Reshaping a minibinder for a RICIN domain-containing protein

The target is a RICIN domain-containing protein from Halocatena marina, possibly a single domain of it.

Target sequence: MSDTNQRDTHPVTRRTAIKSIAGVAGIGVGTLTLSGRASAVGEYLIRHMDSWKVLDATGDNHGANVVLWDYWGGDNQRWYLTFSGDERRFKNVDNGLVLGVKGSNIQNGANVTVRNPGIGPEQSWFSSPLSGGGYSFAYRNSSKVMQTDWPGNPAGNYDNGTNVYIYEERSRHNRQTWRVEEV

Starting binder, 66 residues: MKRGEVAELLATPAGRRELRRMLRRYREHASSDAFLYKMIDALARYSGLTPEQTAELRALLDEVLA

Structure prediction before any mutation:
Amino acid sequence: MSDTNQRDTHPVTRRTAIKSIAGVAGIGVGTLTLSGRASAVGEYLIRHMDSWKVLDATGDNHGANVVLWDYWGGDNQRWYLTFSGDERRFKNVDNGLVLGVKGSNIQNGANVTVRNPGIGPEQSWFSSPLSGGGYSFAYRNSSKVMQTDWPGNPAGNYDNGTNVYIYEERSRHNRQTWRVEEV
Amino acid sequence: MKRGEVAELLATPAGRRELRRMLRRYREHASSDAFLYKMIDALARYSGLTPEQTAELRALLDEVLA
């Protein structure tokens, strides 16, 4: 069975009770971390809603870049989640590195990478629901949110390898709209 | 890519060309060749590939890296 439905045996579709963590559907609660954050049960995708692509770590060392890529099942495309309220932290399943920003910078264009784990705010993303659906993720609870680079041509599609960085939040901006979903 | 799609792609010349294009593009972004082999193993496991299909997928990566 390709679905991971331990609680749902229906043959056609995955039938799950929605597991939720404050503001993120489908996420179960595990244990508390040293910082008092909760660890979600399961593995998650960070999906860009306009392209339907996911965050993909392109290496397994500190500073390795994170890009958009079609989901193909790689461990580098899946994340463990810890959370507190609307704060989210994402640890890559492949390498144990945590989603952050180079230099912990809060300037427009600062690059999203995977980083050696820490417990401070430099690896924290604050989710906010958006009126048109999906969520923004504000880095360090600043005005800078996770954003993709421009979609490529033709047809305005986001090519595999499209970079991801932080940028000043704009109302209902397709490049800034995300969803966290359990695999 | 959905579970099962890799096996379908491996089954035809056009599908194998598509997989090679994906691997070549991924190489442009990957930090090392070792990382790419690790990712291929993960993809094979996720997709439920047979040992033969896994070997075919690895052979495609070998070609890309050659």

The site consists mostly of loops, offering the aromatic rings of Trp69, Tyr71 and Trp72, the carboxylates of Asp56, Asp60, Asp75 and Asp94, and exposed backbone around Thr58 and Gly73. The binder meets it chiefly with its second and third helices. All structures and outcomes here are a model's predictions, not measurements. Each mutant is built on, and compared with, the best design so far, called the incumbent.

Is R3S/A30T/F35K/M39F predicted to be deleterious to binding? Yes, it is, and the starting design stays. Binder Phe35 lies against target Thr58, Gly59, Asp60 and Asn76, and Met39 against Trp72, while Arg3 and Ala30 make little contact. Replacing a flat ring with flexible lysine may spoil the fit, but the mutant cannot be placed reliably and no substitution is isolated.

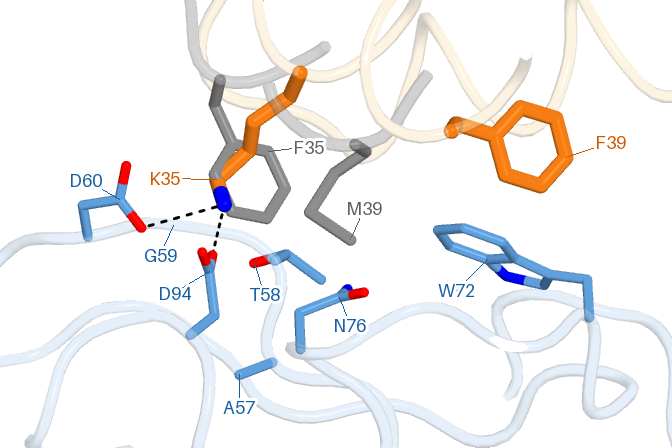
F35K and M39F near target Thr58, Asp60, Trp72 and Asn76, with old side chains gray, new ones orange and target residues blue. Throughout, dashed lines are the polar contacts of just the one model drawn; only those that persist from model to model count as bonds in the text.

How would you characterise the effect of Y26T? Very unfavourable: predicted binding suffers badly. Tyr26, on the binder's second helix, hydrogen-bonds to target Asp56 and Asn76 and rests against Trp69 and Trp72. Threonine keeps a hydroxyl but probably lacks the reach and ring surface for these jobs, and no convincing complex emerges.

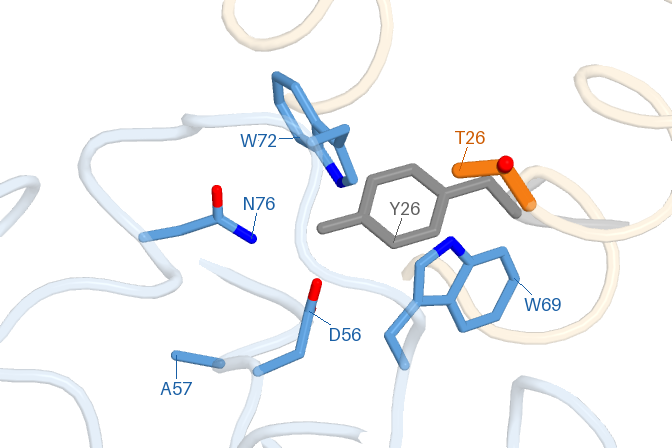
Y26T with target Asp56, Trp69, Trp72 and Asn76.

Does R3E/A30S/K38E/A42V show enhanced predicted affinity over the incumbent? No, it is greatly diminished. Lys38, on the binder's third helix, forms salt bridges with target Asp60 and Asp94, which glutamate would be likely to repel. Valine also adds bulk where Ala42 grazes target Gly74 and Asp75. With the mutant's position uncertain, the blame cannot be divided.

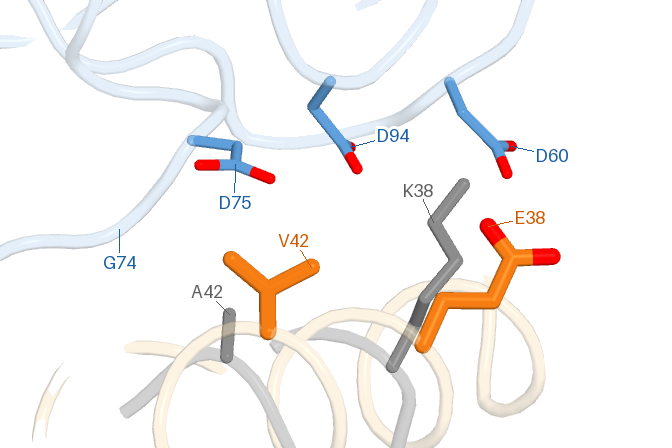
A42V and K38E with target Asp60, Gly74, Asp75 and Asp94.

Might A30Y/K38R/M39E/A42L be expected to bind more poorly? Yes, much poorer binding is expected. Arginine preserves the charge at binder position 38, but glutamate replaces the methionine against target Trp72, and large side chains replace alanines beside target Thr58 and Gly74. Crowding or an extra acid may be responsible, though there is no dependable complex to inspect.

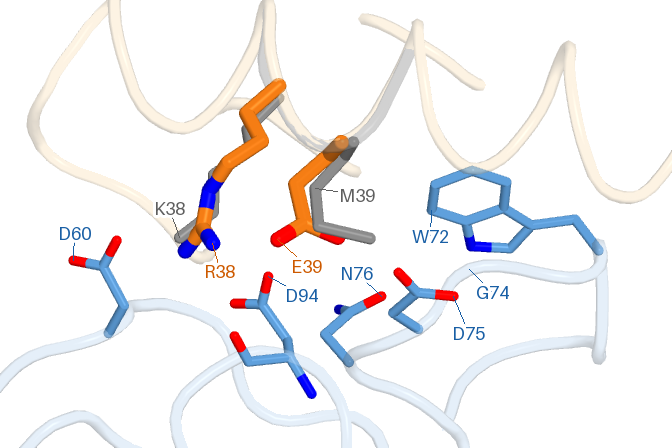
M39E and K38R, laid onto the earlier design's pose, with target Asp60, Trp72, Asn76 and Asp94.

Is A42G predicted to be deleterious? No, it is about neutral, and the incumbent stays. Binder Ala42 only brushes target Gly74 and Asp75, and glycine makes no lasting contact. The methyl group seems to contribute little.

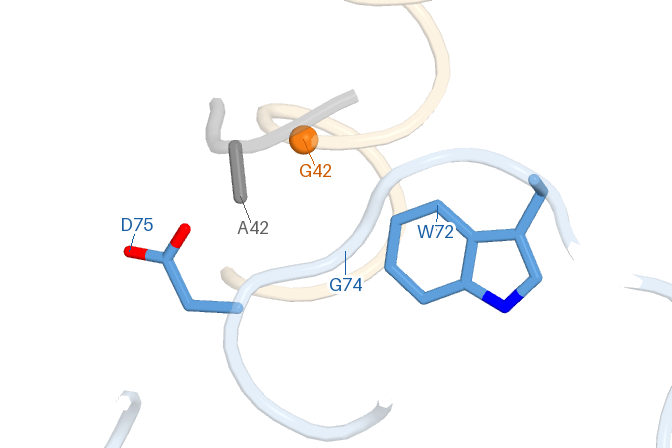
A42G with target Trp72, Gly74 and Asp75.

How would you characterise the effect of A42S? Very favourable: predicted binding improves greatly, and this mutant becomes the incumbent. Binder Ser42 hydrogen-bonds to the backbone of target Asp75 and touches Trp72. Elsewhere, binder Lys38 settles against Asp94, while Tyr26 loses its packing with Trp72. Since alanine and glycine perform alike, the hydroxyl is the likely source of the gain, supplying a polar partner with little added bulk.

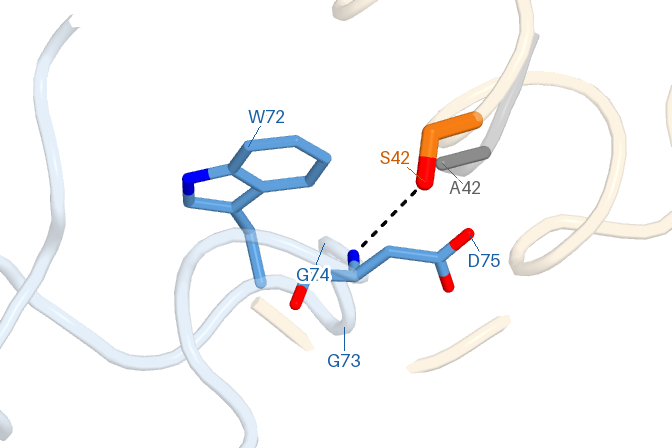
A42S with target Trp72, Gly73, Gly74 and Asp75.

Does K38P show enhanced predicted affinity? No, it is sharply diminished. Proline removes the charge that pairs binder Lys38 with target Asp60 and Asp94, and it tends to disrupt helices. Either effect could explain why the mutant finds no well-defined place on the target.

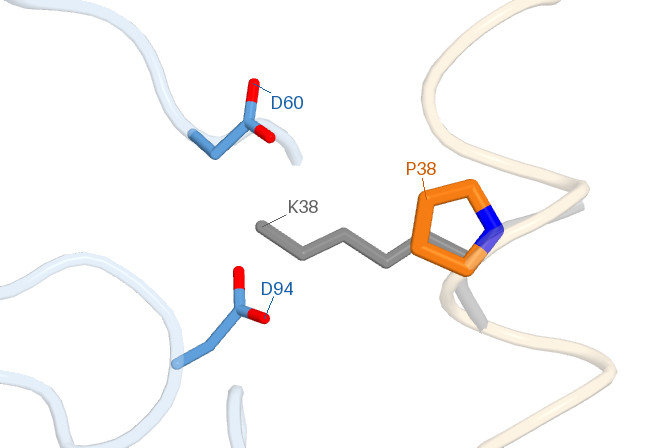
K38P, laid onto the earlier design's pose, with target Asp60 and Asp94.

Might H29V/F35H/M39Q/S47N be expected to bind more poorly? No; it should bind far better, and it becomes the incumbent. Binder His35 keeps phenylalanine's packing and adds hydrogen bonds to target Asp60, Asn76 and the Ala57 backbone. Gln39 trades methionine's contact with Trp72 for packing against Asn76 and a hydrogen bond to Asp94. Asn47 bonds to the Trp72 backbone, where serine had no steady partner.

At the end of the binder's second helix, Val29 retains histidine's packing and backbone bond with target Thr58 but gives up Trp69 and Gly161. Binder Met22 now reaches Trp72. Satisfying more of the site's polar groups plausibly explains the gain, but the credit belongs to the set.

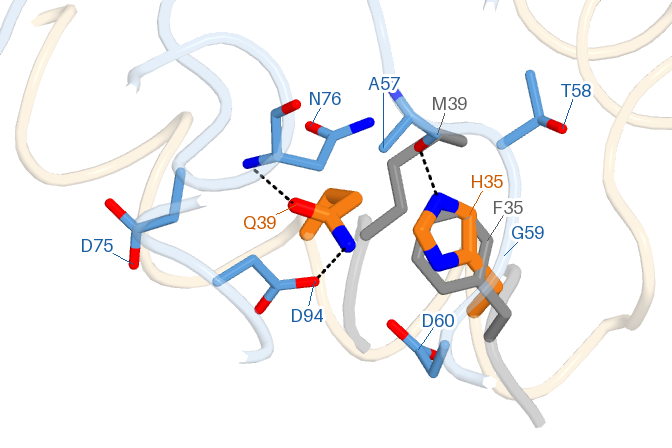
F35H and M39Q with target Ala57, Thr58, Asp60, Asn76 and Asp94.

Is K38I predicted to be deleterious? Yes, severely. Isoleucine scarcely reaches target Asp60 and Asp94 and cannot form lysine's salt bridges. Hydrogen bonds also disappear from binder Arg25 to target Asn160, His35 to Asn76, and Ser42 to Asp75. The lysine appears to steady the interface well beyond its own contacts.

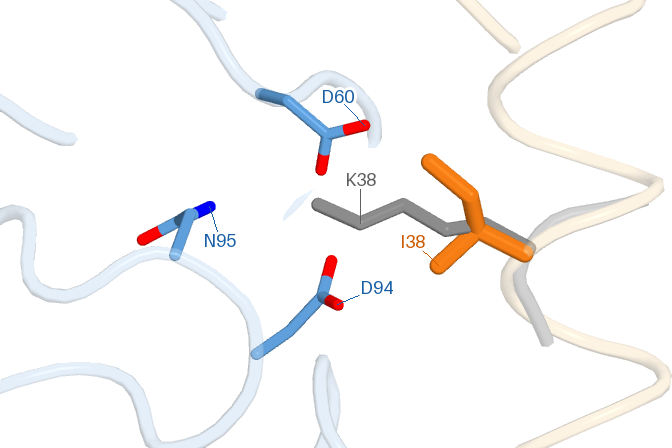
K38I with target Asp60, Asp94 and Asn95.

How would you characterise the effect of R25Y/S42T/R45E/Y46F? Very unfavourable: predicted binding falls steeply. The binder loses Arg25, which lies on target Trp69 and bonds to the Asn160 backbone, and its Arg45 salt bridge with Asp75 gives way to a pairing of acids. Threonine adds a methyl beside target Gly74, and phenylalanine drops the hydroxyl from the ring against Tyr71. The resulting arrangement is too uncertain to single out a cause.

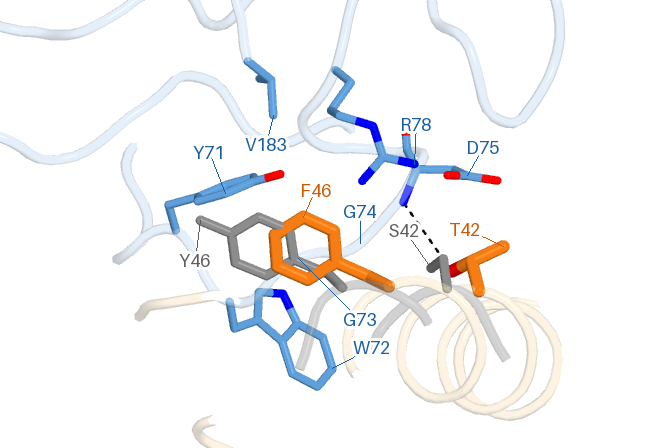
Y46F and S42T with target Tyr71, Trp72, Gly73, Gly74 and Asp75.

Does Y46W show enhanced predicted affinity? No, it is comparable, so the incumbent keeps its tyrosine. Binder Trp46 covers the same target residues, Tyr71, Trp72 and Gly73, and adds a hydrogen bond to Tyr71 without evident benefit. Either ring seems to supply the broad face that suits this loop.

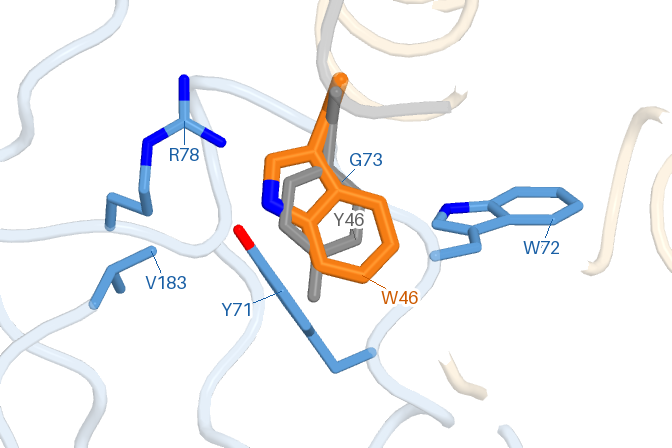
Y46W with target Tyr71, Trp72, Gly73 and Arg78.

Might M1H/R3E/M22R/R45F be expected to bind more poorly? Yes, poorer binding is expected. Histidine loses binder Met1's backbone bond with target Tyr71 and its contact with Trp72, and Phe45 forfeits the salt bridge to Asp75. Binder His35 also lets go of its bond to Asn76. Arg22 still lies against Trp72 and position 3 remains out of contact, so positions 1 and 45 are the likelier causes.

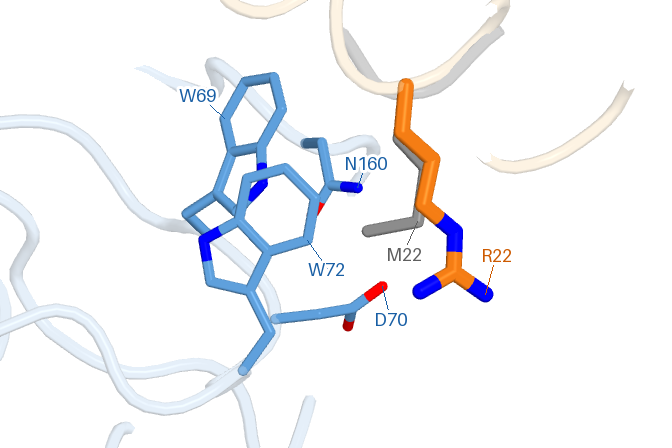
M22R with target Trp69, Asp70, Trp72 and Asn160.

Is S31E/H35F/Q39G/S42A predicted to be deleterious? Yes, strongly. Glu31, in a binder loop, keeps the backbone bond to target Thr58 and gains hydrogen bonds to Asn61 and the Asp60 backbone. However, Phe35 retains only histidine's packing, Gly39 cannot bond to Asp94, and Ala42 loses the bond to the Asp75 backbone. The new loop contacts apparently cannot repay these losses along the third helix.

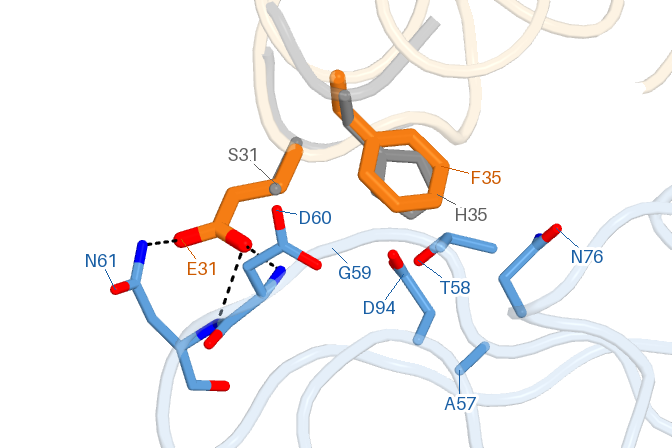
H35F and S31E with target Ala57, Thr58, Asp60, Asn61 and Asn76.

How would you characterise the effect of V29A? Very unfavourable: predicted binding is much weaker. Binder Val29 rests against target Thr58 and bonds to it through the backbone; alanine does neither and touches Trp69 instead. Binder Tyr26 regains contact with Trp72 but loses its bond to the Ala57 backbone. The side chain may help position the helix end, which would explain how trimming it costs a backbone bond.

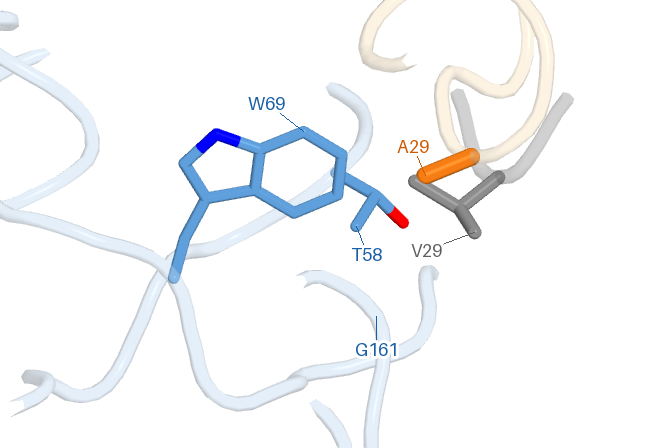
V29A with target Thr58, Trp69 and Gly161.

Does V6M/V29L/Q39D/N47Q show enhanced predicted affinity? No, it is greatly diminished. Like alanine, binder Leu29 leaves target Thr58 for Trp69. Asp39 puts a negative charge near target Asp94, where glutamine made a hydrogen bond, and binder His35 loses its bond to Asn76. Met6 still only skims Trp72 and Gln47 keeps the bond to its backbone, so suspicion falls mainly on positions 29 and 39.

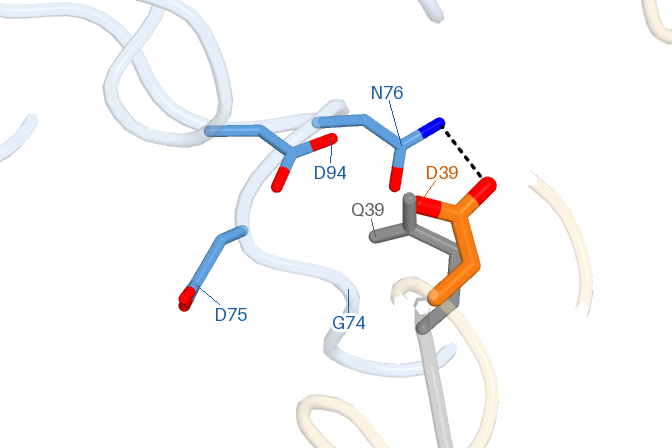
Q39D with target Gly74, Asp75, Asn76 and Asp94.

Might Y46R be expected to bind more poorly? Yes, it should bind less well. Binder Arg46 forms salt bridges with target Glu43 and Asp75, but abandons Tyr71, Trp72 and Gly73 and lies against the like-charged Arg78. Bonds from binder Val29 to Thr58 and His35 to Asn76 also lapse. Aromatic packing seems more valuable here than new charge pairs.

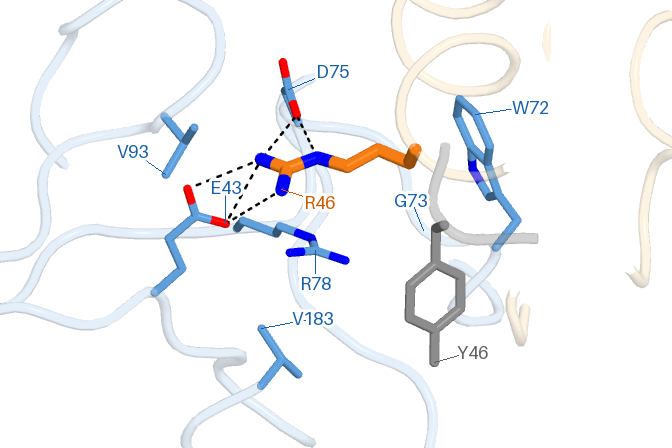
Y46R with target Glu43, Trp72, Gly73, Asp75 and Arg78.

Is K38F/S42A/L43R/R45M predicted to be deleterious? Yes, severely. It strips the binder's third helix of its salt bridges to target Asp60, Asp94 and Asp75 and of the serine hydroxyl, and puts a charge where Leu43 nestles against Trp72 and Gly73. No trustworthy complex results, in keeping with the earlier single substitutions at positions 38 and 42, though individual shares are unknown.

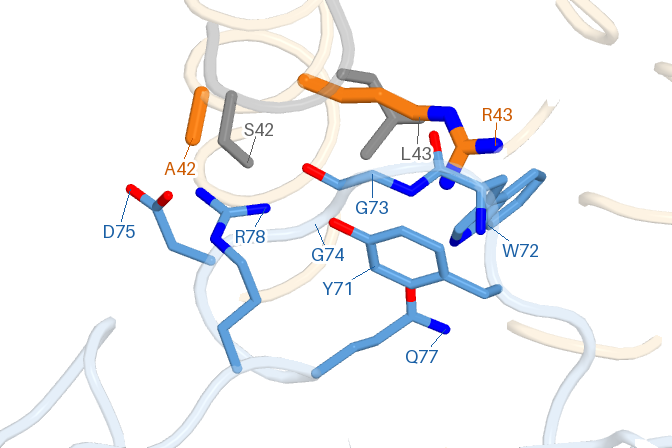
L43R and S42A, laid onto the earlier design's pose, with target Trp72, Gly73, Gly74 and Asp75.

The best design overall carries H29V/F35H/M39Q/A42S/S47N. It is predicted to bind far better than the starting design, with a confidently modelled interface.

Final sequence: MKRGEVAELLATPAGRRELRRMLRRYREVASSDAHLYKQIDSLARYNGLTPEQTAELRALLDEVLA

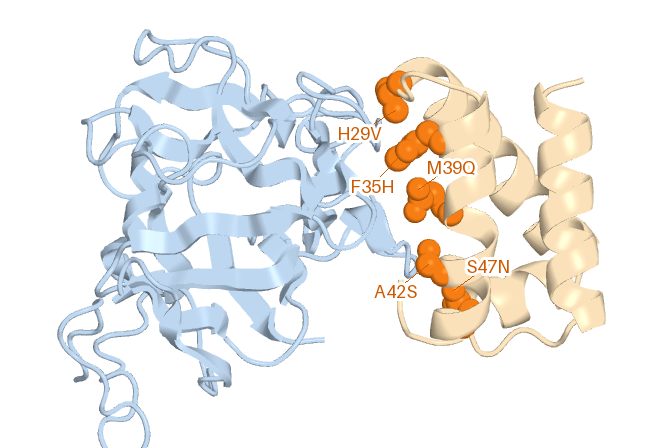
The final complex, with the target pale blue, the binder pale orange and side chains that differ from the start as orange spheres.

The predictions favour a binder that covers the target's aromatic rings while pairing with its acids and exposed backbone. Single substitutions give the firmest guidance: tyrosine at binder position 26 to reach Asp56 and Asn76, valine at 29 against Thr58, lysine at 38 for Asp60 and Asp94, serine at 42 for the Asp75 backbone, and tyrosine or tryptophan at 46 against Tyr71 through Gly73.

Grouped substitutions add support for the hydrogen-bonding side chains His35, Gln39 and Asn47, and for keeping Arg25 and Arg45, while Met1, Met22, Leu23 and Leu43 supply nonpolar surface around target Trp72. The predictions disfavour shrinking binder positions 26 or 29, removing the charge at 38 and trading the ring at 46 for arginine. More tentatively, they argue against acids facing the target's aspartates and against side chains larger than serine at 42.